Biochemist: The target is the tRNA threonylcarbamoyladenosine biosynthesis protein TsaE from Cardiobacterium.

Target sequence: MQQNFDIATLELLDAAVAEIRQHTKNKVYYLEGPLGAGKTAFVRSWLRQAGYPGAVQSPTYALMHEYYIGQHTIIHADLYRLATADELLYLDVRDWETRATYIFIEWAQNGGDLLPKADVICQFSYQNGCRTLSVTDVPCGKSRY

Starting minibinder: MSEEIKEVLAKIREVDPELGEMLQEHLEEMIRAKKDPKNPSNAWYASEAFEEVFEAAKRRLAQ

Modelled complex:
């Protein structure tokens, strides 16, 4: 199943996130697309709507941040600068699915087969200030890489 | 527009033209969004995206 969203404004992004969050069975989200297309803003909106009270920082330099909301753990990883698969092992990647309720992975193609398989692929596009989001459910957790 | 932004844009266009074009597009969006005072959250949204691309350009130039 595939849904398409206009996310050109923050209000439109927030509305898309609200709709996508209704699919509570989905755990692992791959966020694909160019720099500046809205991937980190998507996660920030998700966390805010889930009740996270703090600031949400981009994980590009740290590779990963964890957020706690009640009993839920949310992992947000950005593998843009991932140099080797071994860096994922230092982040305990094999334990992510066990301990996290939701997992958001930017630049998942850099992580290869070590990453948990996606339940959802979110494809972000940017051109001349136009931003769109295409959300595809992956019933068997298929890897696209 | 700050002198740092001008310098990075000029340099990145020579080193990585695709990233340079991306940086230019986000700069123009940020400028347009800041001119619309009725939607300050959109100016913030565009500025955050610009900063992501700008930092990537600076890292590319440091390589």
């Amino acid at each position: 199943m595939q849904q398409n969203f206009d996310i050109a404004t923050l209000e439109l992004l927030d509305a898309a996130v609200a709709e996508i969050r209704q699919h509570t069975k989905n755990k692992v989200y791959y966020l694909e697309g160019p720099l500046g297309a809205g991937k980190t803003a998507f996660v920030r909106s998700w966390l805010r709507q889930a009740g996270y009270p703090g600031a949400v920082q981009s994980p590009t330099y740290a590779l990963m941040h964890e957020y706690y909301i009640g009993q839920h753990t949310i992992i947000h990883a950005d593998l843009y600068r991932l140099a080797t698969a071994d860096e994922l092992l230092y982040l305990d990647v094999r334990d992510w699915e066990t301990r996290a309720t939701y997992i958001f992975i930017e630049w998942a193609q850099n992580g290869g087969d070590l990453l948990p398989k996606a339940d959802v692929i979110c494809q972000f596009s940017y051109q001349n200030g136009c931003r769109t989001l295409s959300v595809t459910d992956v019933p068997c957790g298929k890897s696209r890489y | 527009m700050s002198e740092e932004i001008k310098e990075v844009l000029a340099k990145i266009r020579e080193v990585d033209p695709e990233l340079g074009e991306m940086l230019q597009e986000h700069l123009e969006e940020m400028i347009r969004a800041k001119k619309d005072p009725k939607n300050p959250s959109n100016a913030w949204y565009a500025s955050e995206a610009f900063e992501e691309v700008f930092e990537a350009a600076k890292r590319r130039l440091a390589q």

Structural biologist: All structures and binding changes here are computed predictions rather than measurements.

Biochemist: What is the expected effect of the binder mutation W44E?

Structural biologist: It is expected to enhance binding, so this mutant becomes the current lead. In helix 3, W44 only grazes the target's L10, and E44 has no steady partner, so direct contacts don't explain the gain. A negative charge may simply suit the neighborhood of the target's R44.

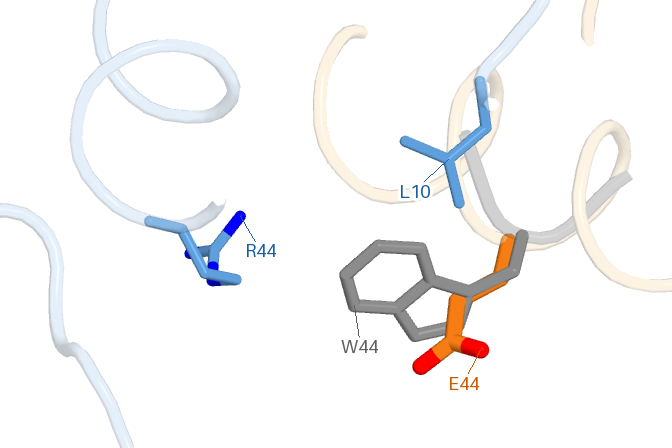
W44E beside target L10 and R44, with the old side chain gray, the new one orange and target residues blue. In every panel, a dashed line is a polar contact in that particular model; a bond that most other predictions lack is treated as absent in the text.

Biochemist: Could N42Q/E48V/A49N cost the binder some grip?

Structural biologist: No, the predicted grip stays about the same, and the current lead is retained. Along helix 3, Q42 moves a hydrogen bond from the target's L10 backbone to that of A8. V48 trades a salt bridge with target R44 for packing against T40, A41 and R44, while N49 keeps target G36 and reaches R131. Gains and losses may cancel.

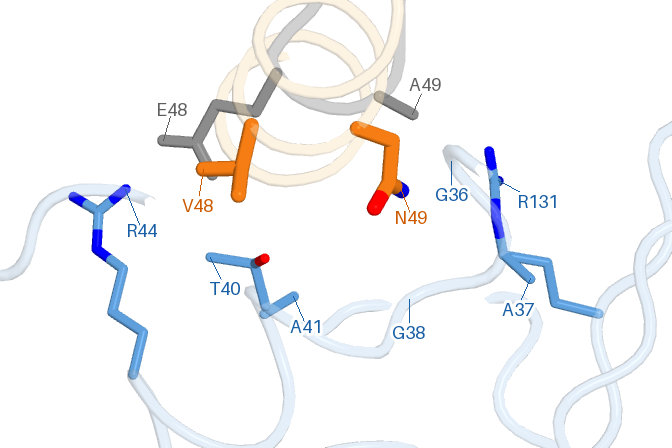
A49N and E48V with target G36, T40, A41, R44 and R131.

Biochemist: How does E25H/A49Y/R59I fare against the current lead?

Structural biologist: It is predicted to fare far worse, with no reliable placement on the target. Beforehand, binder E25 skims target Y126 and N128, A49 sits against G36, and R59 leans on Y61. Tyrosine may be too bulky where alanine fits, though that mutation isn't tested alone.

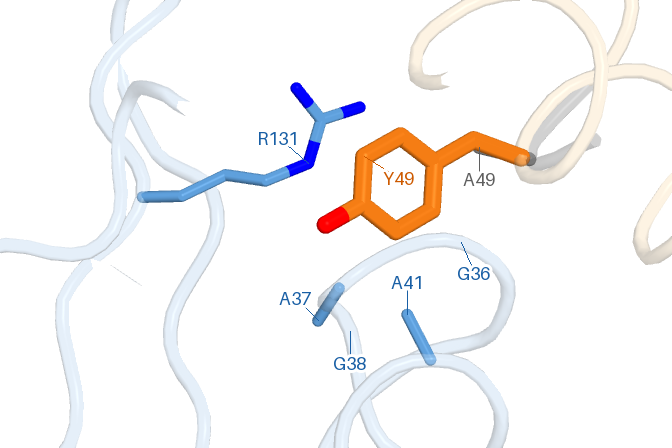
A49Y with target G36, A37, G38, A41 and R131.

Biochemist: Consider N42Q/E44W/E52D. Does it raise, lower or preserve binding?

Structural biologist: It lowers predicted binding. Restoring W44 undoes the earlier favorable mutation. Also, E52 in helix 3 rests against target L35 and hydrogen bonds to the G36 backbone, whereas aspartate, one carbon shorter, only brushes that loop. Both changes plausibly contribute, while Q42 again shifts its bond to target A8.

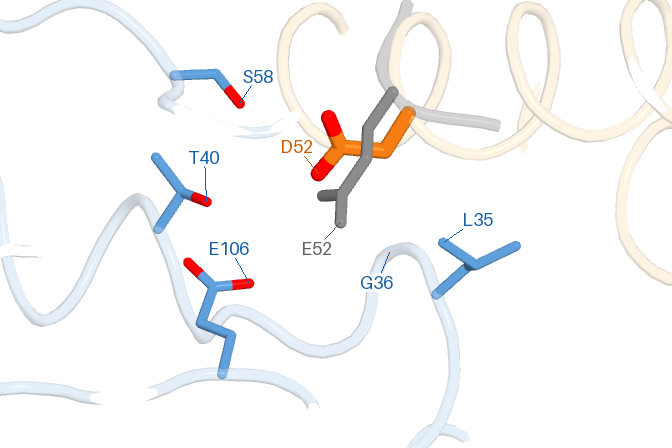
E52D with target L35, G36, T40, S58 and E106.

Biochemist: Explain what Y45W/E48Q/E55H does to binding.

Structural biologist: It impairs modelled binding. The binder's Y45 nestles among target T9, L10, L13, A41 and R131 and hydrogen bonds to the I7 backbone. Tryptophan keeps the packing but loses that bond. Q48 also gives up the salt bridge to target R44, and H55 loses a backbone hydrogen bond with target Y61, so the cost may be spread along helix 3.

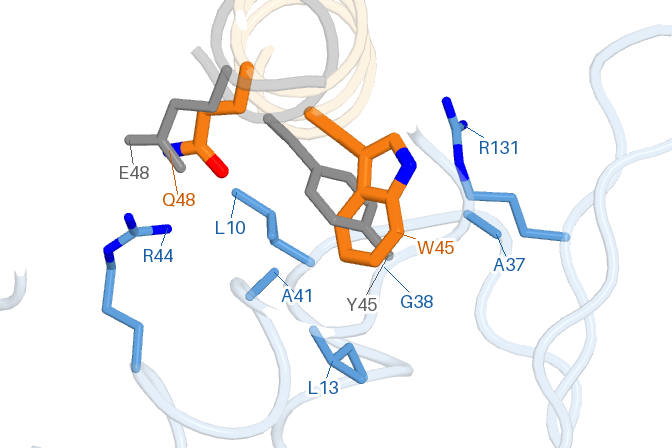
Y45W and E48Q with target L10, L13, A41, R44 and R131.

Biochemist: How's binding affected by M22L/E55F/R59F?

Structural biologist: Positively, in the prediction, and all three mutations join E44 in the current lead. In helix 2, L22 keeps methionine's contact with target L35 and adds Y126. In helix 3, E55 and R59 both meet target Y61, while their replacements lie against T60 and R81, respectively. Nonpolar packing seems to suit this end of the interface, but no single mutation can take the credit.

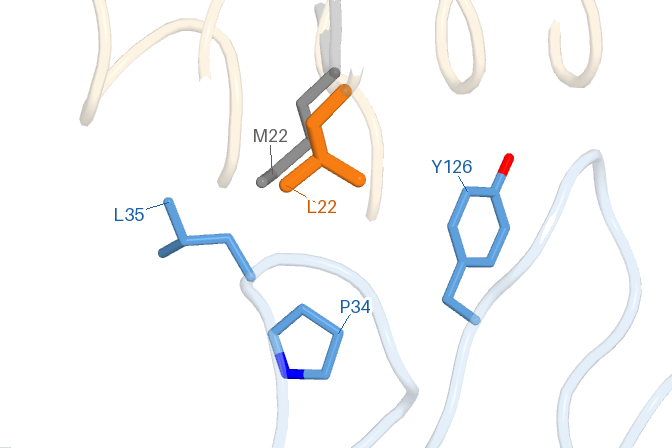
M22L with target P34, L35 and Y126.

Biochemist: What effect should I expect from L22I/N42R/F59R?

Structural biologist: Binding is expected to diminish sharply, and no trustworthy complex emerges. In the current lead, L22 contacts target L35 and Y126, N42 bonds to the L10 backbone, and F59 lies along R81. Arginine at 59 could be repelled by that target arginine, although the other mutations may also matter.

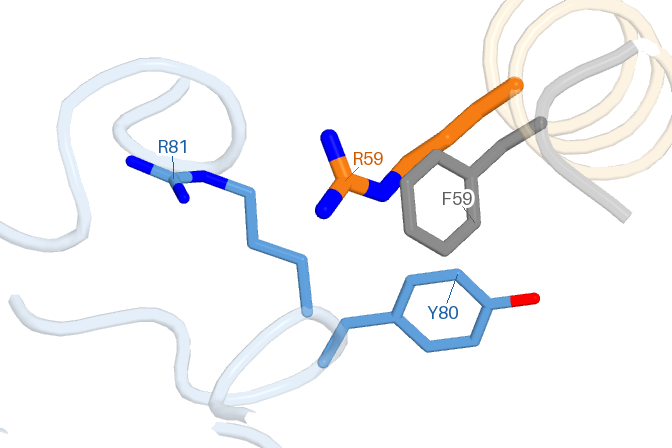
F59R with target Y80 and R81.

Biochemist: Could N42Q/E48V/A49N loosen the grip when tried again on this newer background?

Structural biologist: No, the predicted grip tightens, and this mutant becomes the current lead. V48 again exchanges a salt bridge for packing against target T40, A41 and R44, and N49 adds R131, while Q42 makes only glancing contact. This time binder H26 moves its backbone bond from target L35 to G36 and also bonds to R131, as binder E29 lets go of Y126. That rearrangement may explain why identical mutations fare differently here.

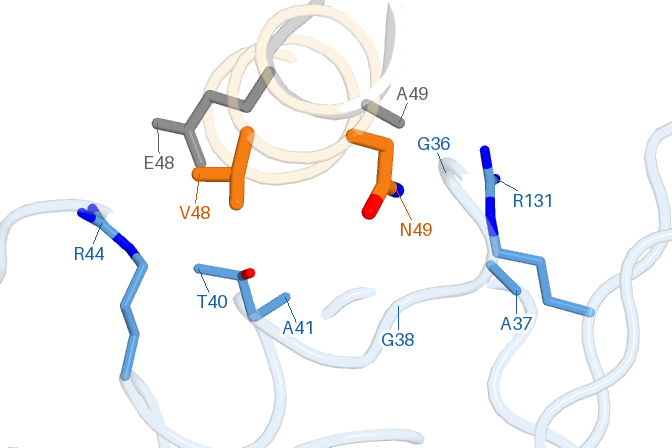
A49N and E48V beside target G36, T40, A41, R44 and R131.

Biochemist: How does E25V compare with the current lead?

Structural biologist: It fares about equally in the prediction and isn't kept. Valine turns a faint touch between helix 2 and target Y126 into real packing, and binder E29 regains its hydrogen bond to that tyrosine. These extra contacts bring no evident benefit.

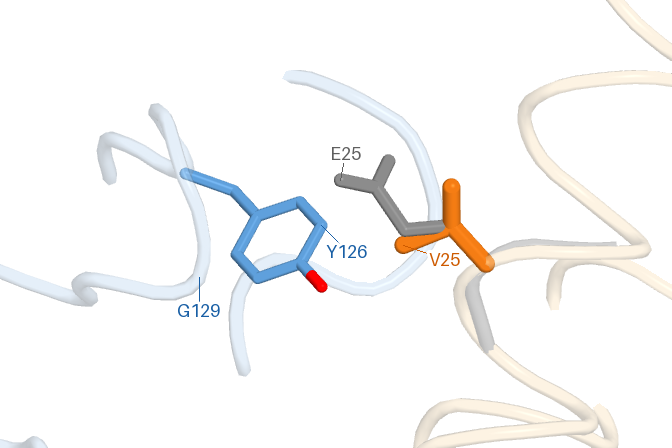
E25V with target Y126 and G129.

Biochemist: Take K11R/F55E/F59W. Is binding raised, lowered or preserved?

Structural biologist: Computed binding is lowered. Binder position 11, in helix 1, has no steady contact either way, and W59 keeps target R81 while adding Y80. The likelier cost is at 55, where phenylalanine now covers target T60 and Y61 but glutamate holds neither.

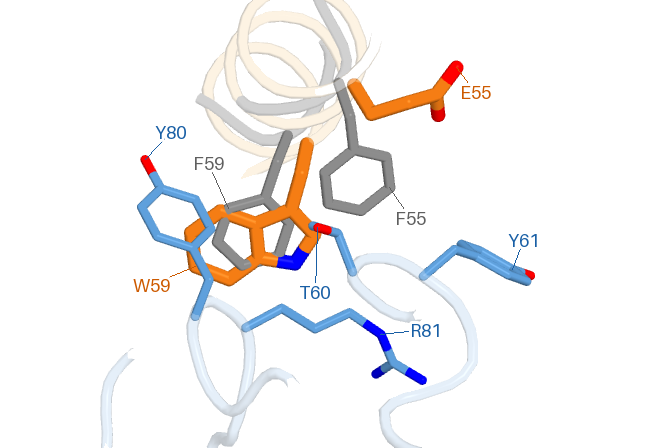
F59W and F55E with target T60, Y61, Y80 and R81.

Biochemist: What does L22F/N39K/Y45V do to binding?

Structural biologist: It severely impairs predicted binding, leaving the binder's position uncertain. In the current lead, L22 meets target Y126, and the loop residue N39 just grazes target E11. I suspect Y45V most, since valine can neither fill tyrosine's space beside target L10 and L13 nor replace its bond to I7.

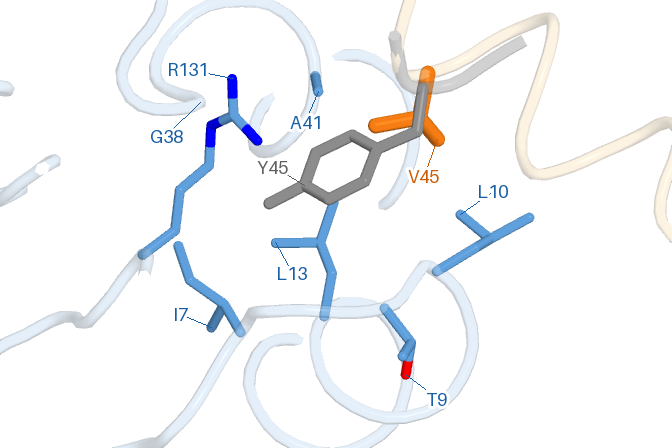
Y45V with target I7, T9, L10, L13, A41 and R131.

Biochemist: How's binding affected by Q42Y/N49E/F55L?

Structural biologist: Very negatively, by prediction. Y42 loses glutamine's light contacts, and L55 abandons target T60 and Y61. E49 gains hydrogen bonds to the target's G38 and A41 backbone, yet binder E52 loses its bond to G36. Burying another acid near E52 may cost more than the new bonds return, though the missing ring at 55 could also be responsible.

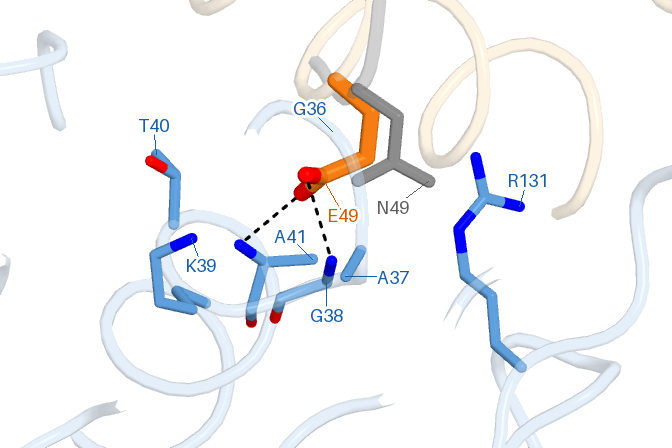
N49E with target G36, G38, A41 and R131.

Biochemist: Briefly, what is the expected effect of R13K?

Structural biologist: Essentially none is expected, so the current lead stands. Neither arginine nor lysine at this helix 1 position steadily engages the target, and the charge is conserved.

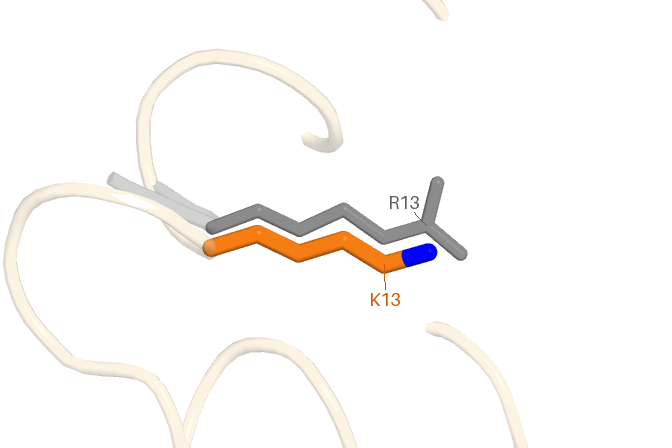
R13K on the binder, with no target residue close enough to draw.

Biochemist: Could S41A/Y45F/A56L cost some grip?

Structural biologist: Yes, the modelled grip loosens greatly, with no dependable bound arrangement. Two binder hydroxyls disappear: that of S41, which bonds to target E11, and that of Y45, which bonds to the I7 backbone. Leucine might also crowd the spot where binder A56 fits against target L35 and Y80. These effects can't be separated here.

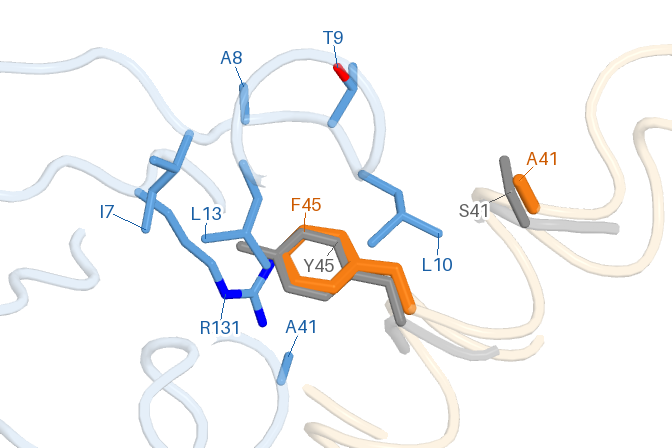
Y45F and S41A with target I7, T9, L10, L13, A41 and R131.

Biochemist: How does H26Q/Q42N/F59R fare?

Structural biologist: Far worse than the current lead, according to the prediction. Q26 reproduces histidine's contacts with target G36, Y126 and R131, and position 42 remains peripheral. R59, however, puts a positive charge beside target R81 in place of a neutral ring. Repulsion is a plausible cause, though binder S41 also loses its bond to target E11.

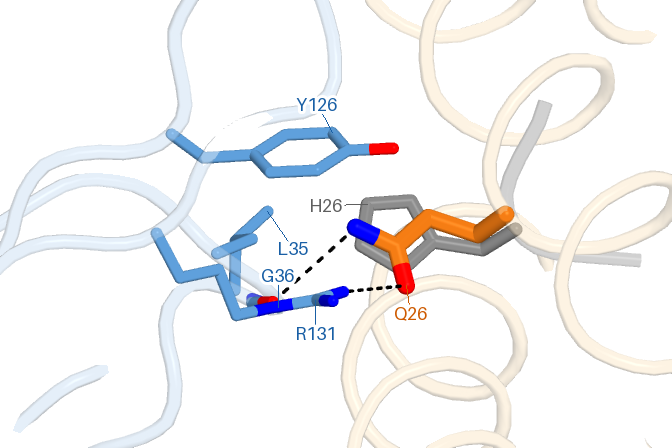
H26Q with target L35, G36, Y126 and R131.

Biochemist: Consider L22Y/E25M/Y45I. Does binding rise, fall or hold?

Structural biologist: Predicted binding falls steeply, and the complex is too uncertain to read new contacts. Binder positions 22 and 25 both start near target Y126, where added bulk might interfere. Isoleucine at 45 lacks both the flat ring and the hydroxyl that reaches target I7, so hydrophobicity alone may be insufficient there.

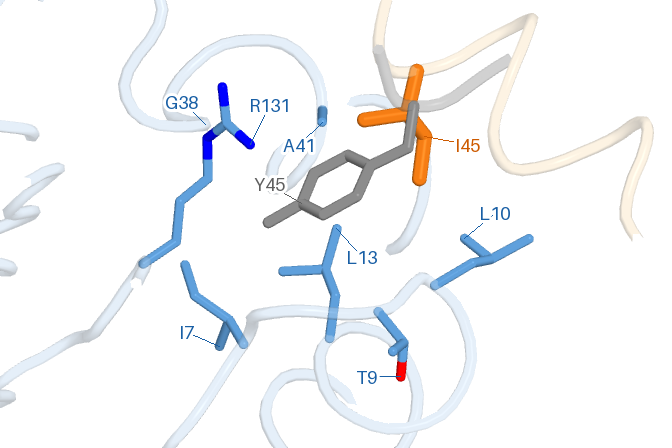
Y45I with target I7, T9, L10, L13, A41 and R131.

Biochemist: Explain what H26W/Y45M/E52Y does.

Structural biologist: It greatly impairs computed binding, and the binder finds no convincing place to sit. Three well-connected residues change together: H26 bonds to target G36 and R131, Y45 to I7, and E52 to G36 while forming a salt bridge with K39. The less polar replacements probably cannot rebuild that network.

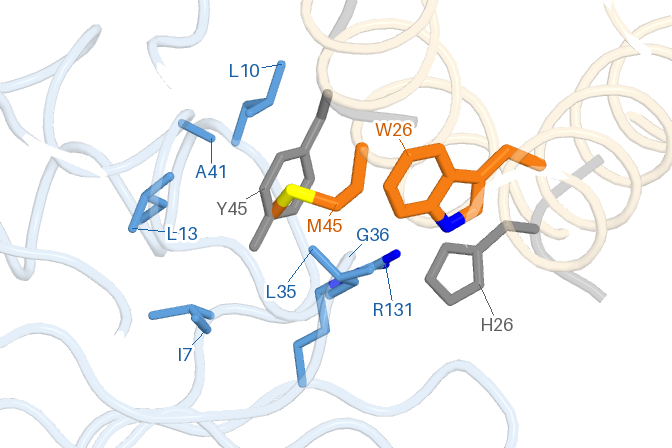
Y45M and H26W with target I7, L10, L35, G36 and R131.

Biochemist: Which design comes out best overall?

Structural biologist: The one carrying M22L/N42Q/W44E/E48V/A49N/E55F/R59F. It is predicted to bind far better than the start, with a confidently modelled interface.

Final sequence: MSEEIKEVLAKIREVDPELGELLQEHLEEMIRAKKDPKNPSQAEYASVNFEEVFFAAKFRLAQ

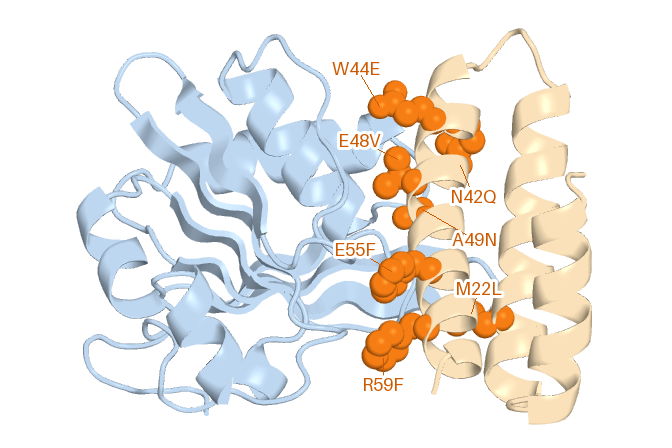
The whole final complex, with the target pale blue, the binder pale orange and side chains that differ from the start as orange spheres.

Biochemist: So what does this target want from a binder?

Structural biologist: The predictions favor an interface carried mainly by helix 3, with tyrosine at 45 packing near target L10 and bonding to the I7 backbone. Every mutant replacing it does worse, though always alongside other mutations. They also favor serine at 41 for target E11, and glutamate at 52, long enough to reach the target's G36 and K39. Glutamate at 44, the only gain isolated by a single mutation, ends up pairing with target R44 and R48.

Around these, the favored binder has compact side chains: V48 against target T40 and A41, neutral N49 by G36, and V53 and A56 against L35. Phenylalanines at 55 and 59 cover target T60, Y61 and R81. From helix 2, L22 meets target Y126, while H26 and E29 offer a hydrogen bond and a salt bridge to R131.

As far as combined mutations allow a judgment, the predictions argue against a positive charge at binder position 59, a bulky or acidic residue at 49, a shorter acid at 52, and giving up the ring at 55 or the tyrosine at 45.